Designing a minibinder against a Corynebacterium HEPN domain

A phenylalanine, set on a helix near several arginines, was the most distinctive residue of this site on the SAV-6107-like HEPN domain-containing protein from Corynebacterium. A 75-residue minibinder faced it with two helices and a loop. All structures and binding outcomes here were computed, and none was measured.

Target sequence: MSSVISATTGTVMGAASHHGQGTKRVGSFLSAAESLLASASAHLGEGKCDLALEDAYRAALRVAGAVNASSPVIARRKRLPTSAWDKLSLTGEVGKGWAVQFKRYSALRGRVASGIVEHPPRADVVALLDLAYAFYDDAVFGPDGAAVA

Starting binder: MLSKEEKKRKKRKEQYKKILDLEFEEAAKMFEEAGAKDIEELWKQYKENISLEDLGFTEEQEEELYERLKEKFKQ

Computed backbone of the complex, before any changes:
Amino acid sequence: MSSVISATTGTVMGAASHHGQGTKRVGSFLSAAESLLASASAHLGEGKCDLALEDAYRAALRVAGAVNASSPVIARRKRLPTSAWDKLSLTGEVGKGWAVQFKRYSALRGRVASGIVEHPPRADVVALLDLAYAFYDDAVFGPDGAAVA
Amino acid sequence: MLSKEEKKRKKRKEQYKKILDLEFEEAAKMFEEAGAKDIEELWKQYKENISLEDLGFTEEQEEELYERLKEKFKQ
Repeated sequence: MSSVISATTGTVMGAASHHGQGTKRVGSFLSAAESLLASASAHLGEGKCDLALEDAYRAALRVAGAVNASSPVIARRKRLPTSAWDKLSLTGEVGKGWAVQFKRYSALRGRVASGIVEHPPRADVVALLDLAYAFYDDAVFGPDGAAVA
Repeated sequence: MLSKEEKKRKKRKEQYKKILDLEFEEAAKMFEEAGAKDIEELWKQYKENISLEDLGFTEEQEEELYERLKEKFKQ
């Protein structure tokens, strides 16, 4: 049962109210990630690979935000890195695996965002979007996803 | 007329403004979905969990984003 994503039933509303601030932050970031993934898919279908890349990368950052917000390791640390990928790496081996994969796209995204690369290769955009969807699905439906949702 | 370096700077400025506008639109949607109450708290939560540095924002661009969000959701 995803909080905002499913929109098919209201049966989980009461349970969400017991989790407090952390649960509300997680839901907000996952809802934003879902919207950005849909937007990225639409841009890709229109051939706007630069916009699709940007939205896919931004979606992955929102998923990382949700994971980081729900992590007891992050909550307990006195000092944290500023990068969401570095925070995600601290959550455990699974988070580290995701962070390593998304960090490989940071340079390409930066070149596209600054205008140095006008047309990112479609294959790279498809790969990033697939990765972002997989990360989203893991955050929502994976072994720890029931606690995050 | 503009030098090569000035033309490159102008292009970079335009691209960063474009990215700022994209993030503003998405952040505004997120704040609206959260009820648009207590914009300062929503911004704090946003910053704690989204690294705008990973999106290439300078501190000045982060401040600009925040000011635009405050203006949109004036209380």

Each mutant was built from the running best and compared with it. All edits were in the binder, and the contact partners named belong to the target.

1. N49F and I50L changed the end of the second helix and the adjoining loop, where Asn49 touched target Phe29 and Ile50 touched Phe29 and Arg62. The pair was computed to be strongly favorable and became the running best. Phe49 spread across Arg25, Val26, Phe29, Gly65 and Ala69, while Leu50 reached Leu61. Burying more nonpolar surface probably helped, though neither edit was tested alone.

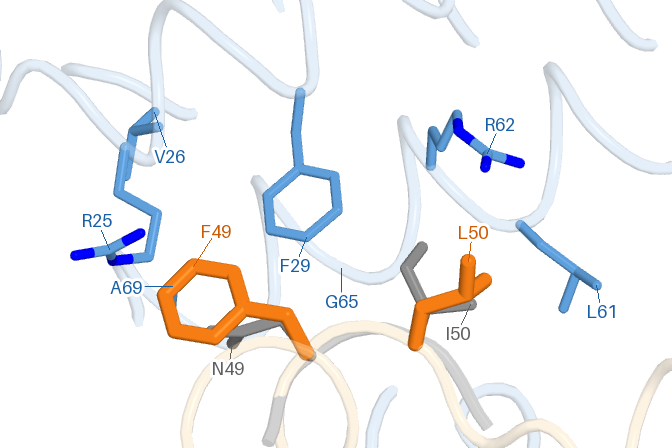
N49F and I50L near target Phe29, Leu61 and Ala69, with old side chains gray, new ones orange and target residues blue. Only one of the repeated predictions is pictured each time, with dashes for its possible hydrogen bonds; the description keeps to bonds found in a majority of the models.

2. R12L replaced a first-helix arginine lying against target Ser114, and F49Y added a hydroxyl to the ring covering the Phe29 patch. The calculation strongly disfavored this mutant. Leu12 still touched Ser114, but Tyr49 kept only Phe29 and Ala69, suggesting that the hydroxyl fitted poorly there.

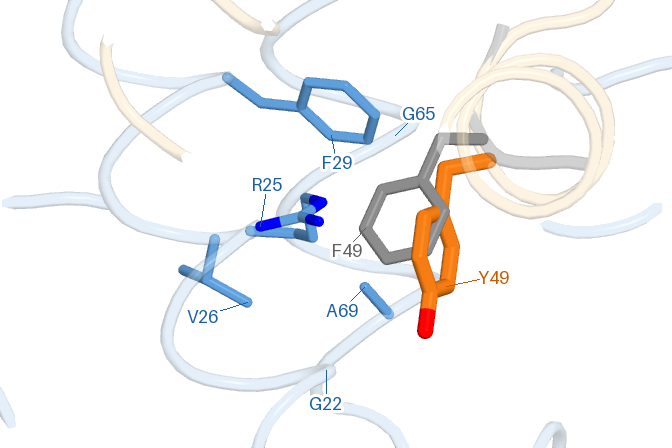
F49Y beside target Val26, Phe29 and Ala69.

3. M30I and F49D altered two residues that rested on target Phe29. They were predicted to destabilize the complex greatly. Ile30 touched Ser28 and Phe29, and Asp49 formed a salt bridge with Arg25 but left Val26, Gly65 and Ala69. The charge pair apparently could not replace the ring's packing.

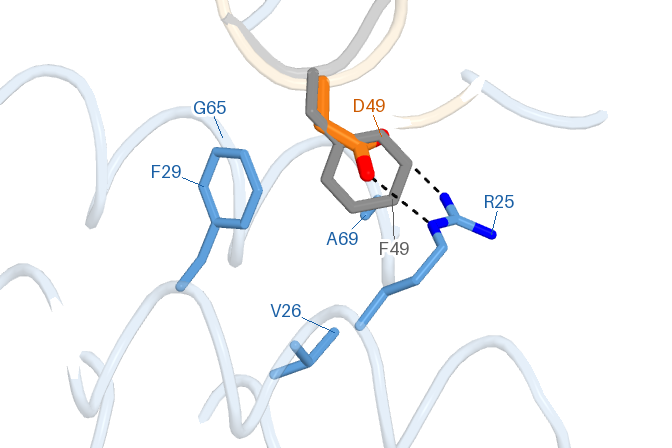
F49D beside target Arg25, Val26 and Phe29.

4. K11N removed a lysine paired with target Glu118, while E26R reversed a charge that grazed Leu36, Arg58 and Arg62. The result was computed to be unfavorable. Asn11 lost the salt bridge, and Arg26 hydrogen-bonded to Ser35 but sat near Arg58. Either the lost attraction or the new repulsion could have been responsible.

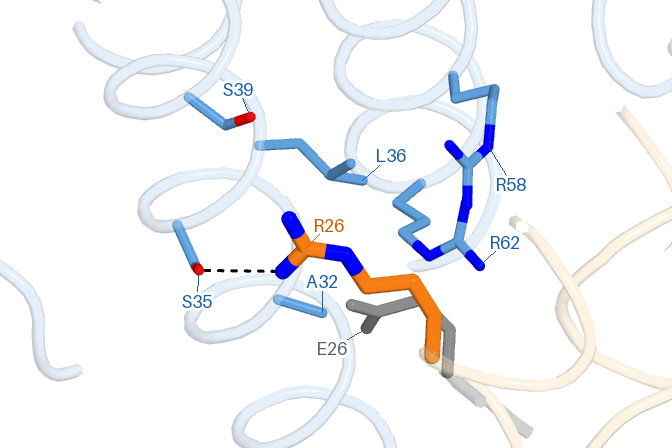
E26R among target Ser35, Leu36 and Arg58.

5. L22K and L50H replaced leucines, the first hydrogen-bonded through its backbone to target Arg58 and the second packed against Leu61. Together they were predicted to be very harmful. Lys22 and His50 only brushed Arg58, and His50 left Leu61. Polar side chains were probably poor substitutes here, especially a positive one beside arginine.

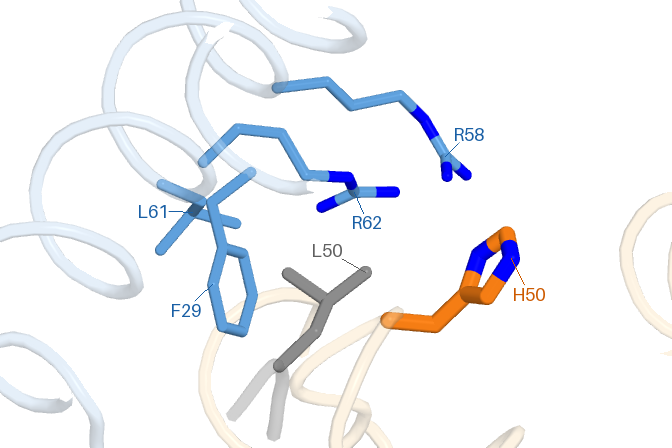
L50H near target Arg58, Leu61 and Arg62.

6. E48D shortened a residue that scarcely reached target Lys87, and L50F enlarged the one on Leu61. This mutant was strongly disfavored by the calculation. Asp48 gained a backbone hydrogen bond to Lys87, while Phe50 lay against Phe29 and Arg62 instead of Leu61. Shape seemed to matter at position 50, beyond simple hydrophobicity.

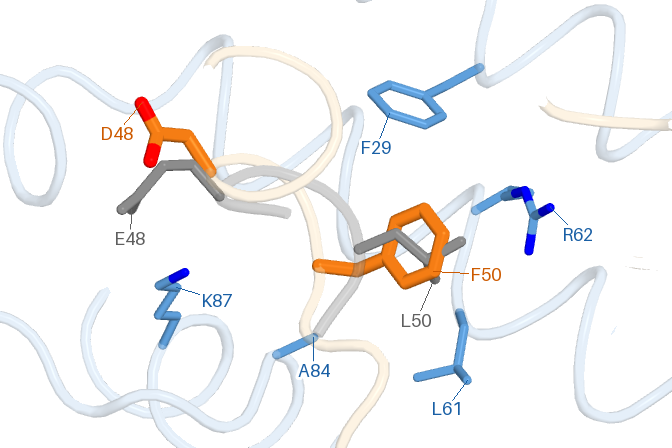
L50F and E48D with target Phe29, Leu61, Arg62 and Lys87.

7. E23A and E26A removed two acids: Glu23 formed salt bridges with target Arg58 and Arg62, and Glu26 lay loosely nearby. The pair was computed to be highly unfavorable. No reliable bound arrangement emerged, so new contacts could not be read, but losing the salt bridges was a plausible cause.

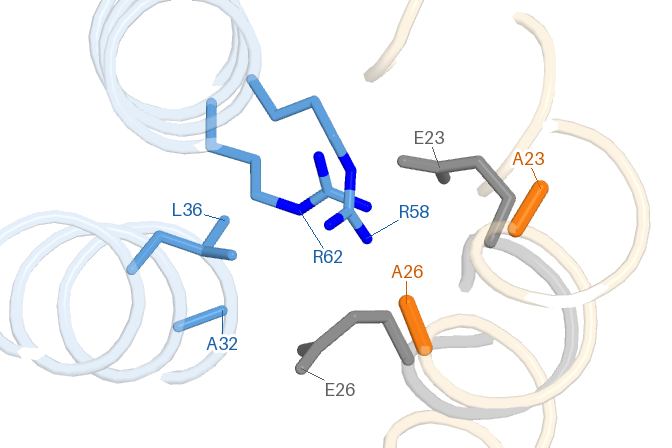
E26A and E23A, overlaid on the earlier design's pose, near target Arg58 and Arg62.

8. Y16E replaced a ring resting on target Ala113, and L50Q put an amide where leucine met Leu61. The edits were predicted to destabilize the complex. Glu16 hardly reached Ala113, and Gln50 shifted to Phe29 and Arg62, hydrogen-bonding to the latter. That bond apparently did not repay the lost nonpolar contact.

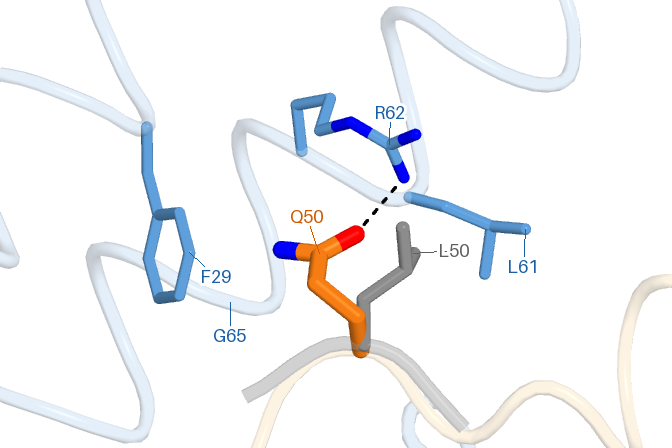
L50Q among target Phe29, Leu61 and Arg62.

9. E33W enlarged a residue at the fringe of target Ser28, and F49D exchanged the ring on the Phe29 patch for an acid. The calculation disfavored them by a wide margin. Trp33 gained packing on Lys24 and Ser28, and Asp49 again paired with Arg25. With a different partner edit this time, suspicion fell more firmly on losing Phe49.

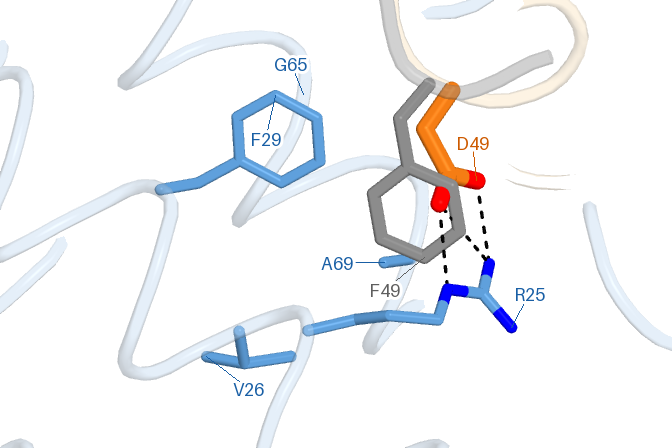
F49D with target Arg25, Phe29 and Ala69.

10. E23S took away the acid bridging target Arg58 and Arg62, while F49R put a positive charge where the ring touched Arg25 and Phe29. This was predicted to be severely harmful. The binder had no dependable placement, perhaps because both edits made it more positive opposite an arginine-rich surface.

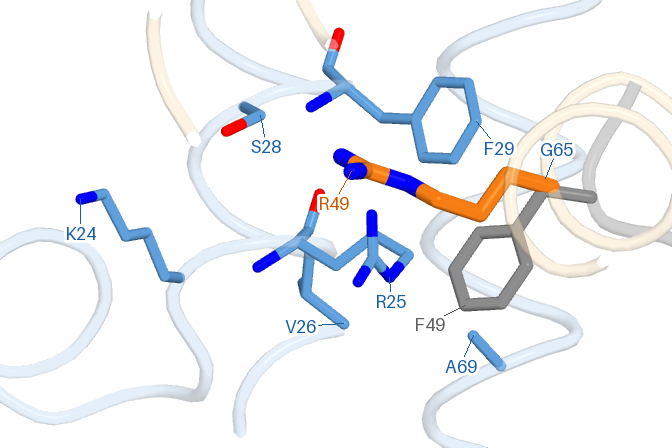
F49R, overlaid on the earlier design's pose, near target Arg25 and Phe29.

11. Q15Y and I19Q changed the first helix, where Gln15 skimmed target Val112, Ala113 and Gly115, and Ile19 packed against Glu54 and Ala113. They were predicted to stabilize the complex and became the running best. Tyr15 lay against Glu54 and Ala113 and hydrogen-bonded to Glu54, while Gln19 bonded to Arg58. Either new interaction could have supplied the gain.

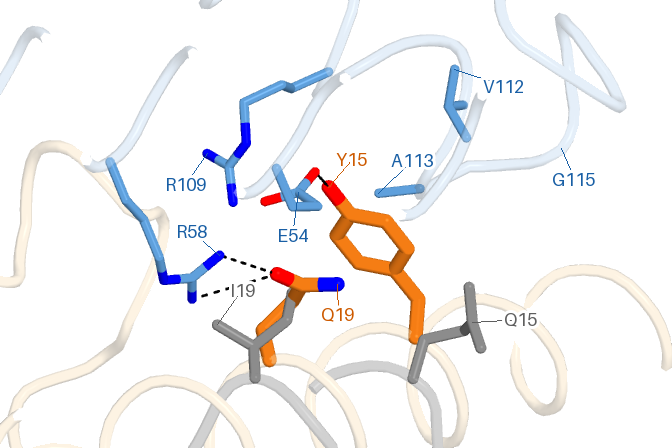
Q15Y and I19Q near target Glu54, Arg58 and Ala113.

12. Y16I replaced the tyrosine on target Ala113, and Q19I restored isoleucine in place of the glutamine bonded to Arg58. The calculation favored this mutant, making it the running best. Ile16 barely reached Arg109 and Ile19 packed on Glu54, which explained little. However, binder Lys8 and Lys11 now packed along target Ser114 to Ile116, so the helix may have settled better.

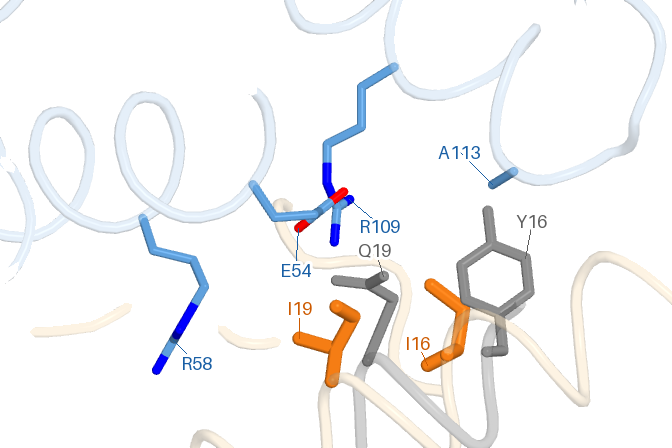
Q19I and Y16I with target Glu54, Arg58, Arg109 and Ala113.

13. Y15F deleted the hydroxyl bonded to target Glu54. D54S shortened the binder's Asp54, which hydrogen-bonded to target Tyr57, Ser83 and Ala84. The combination was computed to be deeply unfavorable, and no trustworthy pose was found. Lost hydrogen bonds at either site could have been the cause.

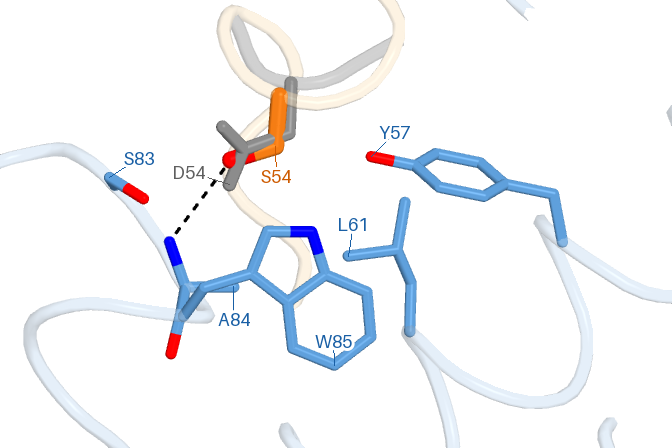
D54S near target Tyr57, Ser83 and Ala84.

14. Y15K replaced the ring on target Glu54, Val112 and Ala113, and E53K reversed a loop charge bonded to Thr82. These edits were predicted to be very harmful. Lys15 found target Asp50 and the Val112 backbone, but Lys53 made no lasting contact, and the packing along Ser114 to Ile116 disappeared. A new salt bridge again seemed insufficient to offset the losses.

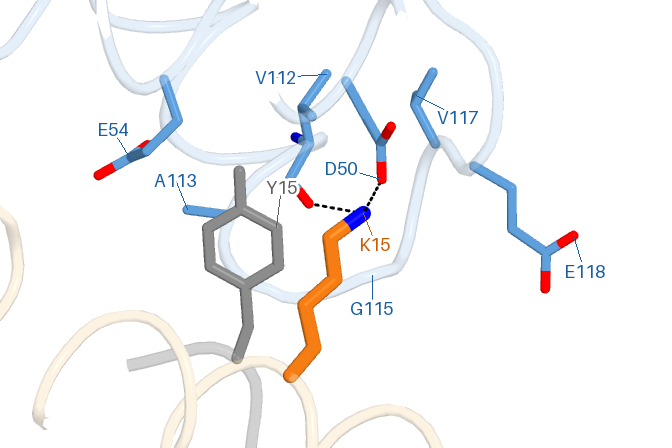
Y15K near target Asp50, Glu54 and Val112.

15. Y15E and F49D put acids in place of the rings on target Glu54 and Phe29. The complex was predicted to be greatly destabilized. Glu15 sat near the like charge of target Asp50, and Asp49 paired with Arg25 but left Val26, Ala66 and Ala69. Repulsion probably compounded the lost packing.

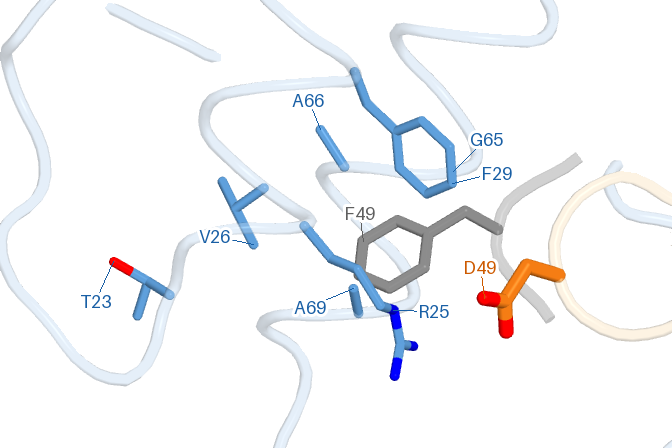
F49D near target Arg25, Phe29, Ala66 and Ala69.

16. L50N and L55I changed two loop leucines, with Leu50 on target Leu61 and Arg62, and Leu55 on Tyr57 and Leu61. The calculation strongly disfavored the pair. Asn50 bonded to Arg62 but left Leu61, and Ile55 traded Tyr57 for Arg58. The loop probably covered this nonpolar patch less well.

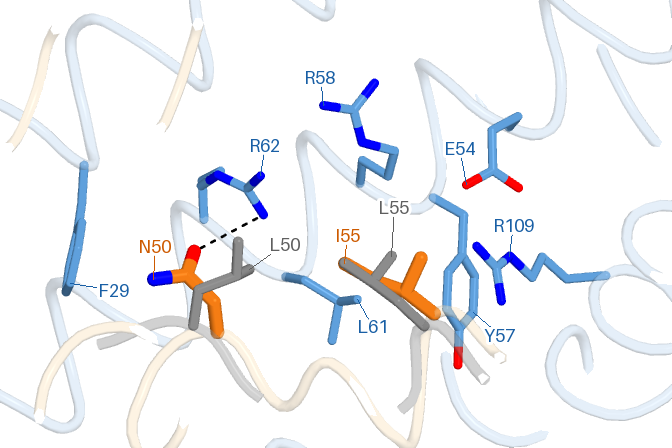
L55I and L50N around target Tyr57, Arg58, Leu61 and Arg62.

17. M30F and D54Y introduced rings where Met30 touched target Ser28 and Phe29, and Asp54 bonded to Tyr57, Ser83 and Ala84. They were computed to be highly unfavorable. Phe30 packed on Arg25 and Phe29. Tyr54 reached Trp85 and bonded through its backbone to Arg109, but lost the aspartate's hydrogen bonds, which may have positioned the loop.

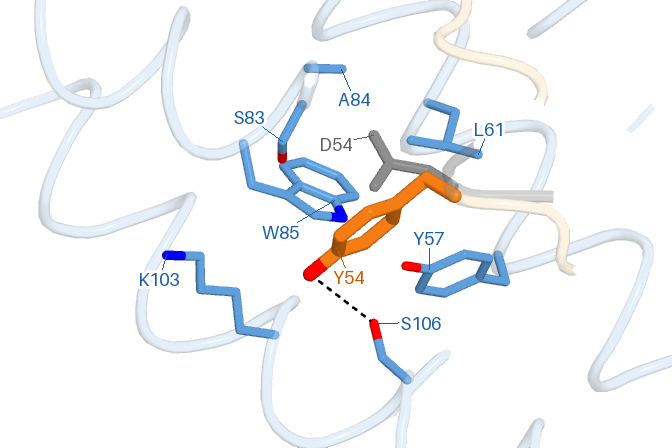
D54Y near target Tyr57, Ser83, Ala84 and Trp85.

The best design overall was mutant 12, which differed from the start by Q15Y, Y16I, N49F and I50L. It had a confidently modelled interface and was predicted to bind far better than the starting binder.

Final binder: MLSKEEKKRKKRKEYIKKILDLEFEEAAKMFEEAGAKDIEELWKQYKEFLSLEDLGFTEEQEEELYERLKEKFKQ

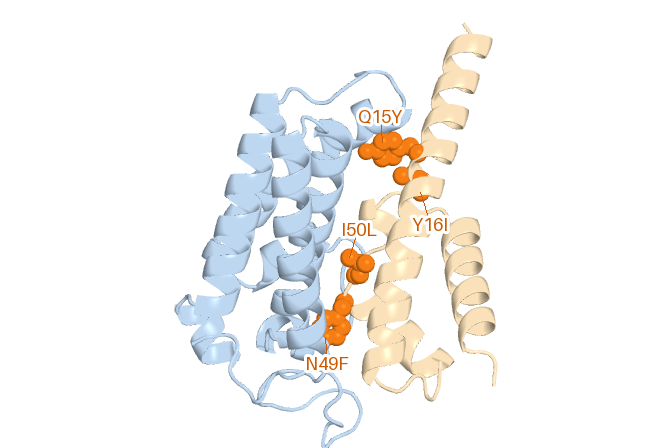
The final complex, with the target pale blue, the binder pale orange and side chains differing from the start as orange spheres.

Because edits came in pairs, the preferences at single positions remained inferences. The predictions favored phenylalanine at binder position 49, covering the target's Phe29 patch, and leucines at 50 and 55 against target Leu61. They favored tyrosine at 15, which combined packing with a hydrogen bond to target Glu54, alongside isoleucines at 16 and 19. They also favored keeping binder Glu23 opposite target Arg58 and Arg62, and binder Glu53 and Asp54 bonded to the target loop around Ser83.

The changes to avoid, according to the predictions, were charged or hydroxyl-bearing residues at 49, polar or aromatic residues at 50, charges at 15, and added positive charge facing the target's arginines. New salt bridges generally appeared to be a poor exchange for well-fitted packing.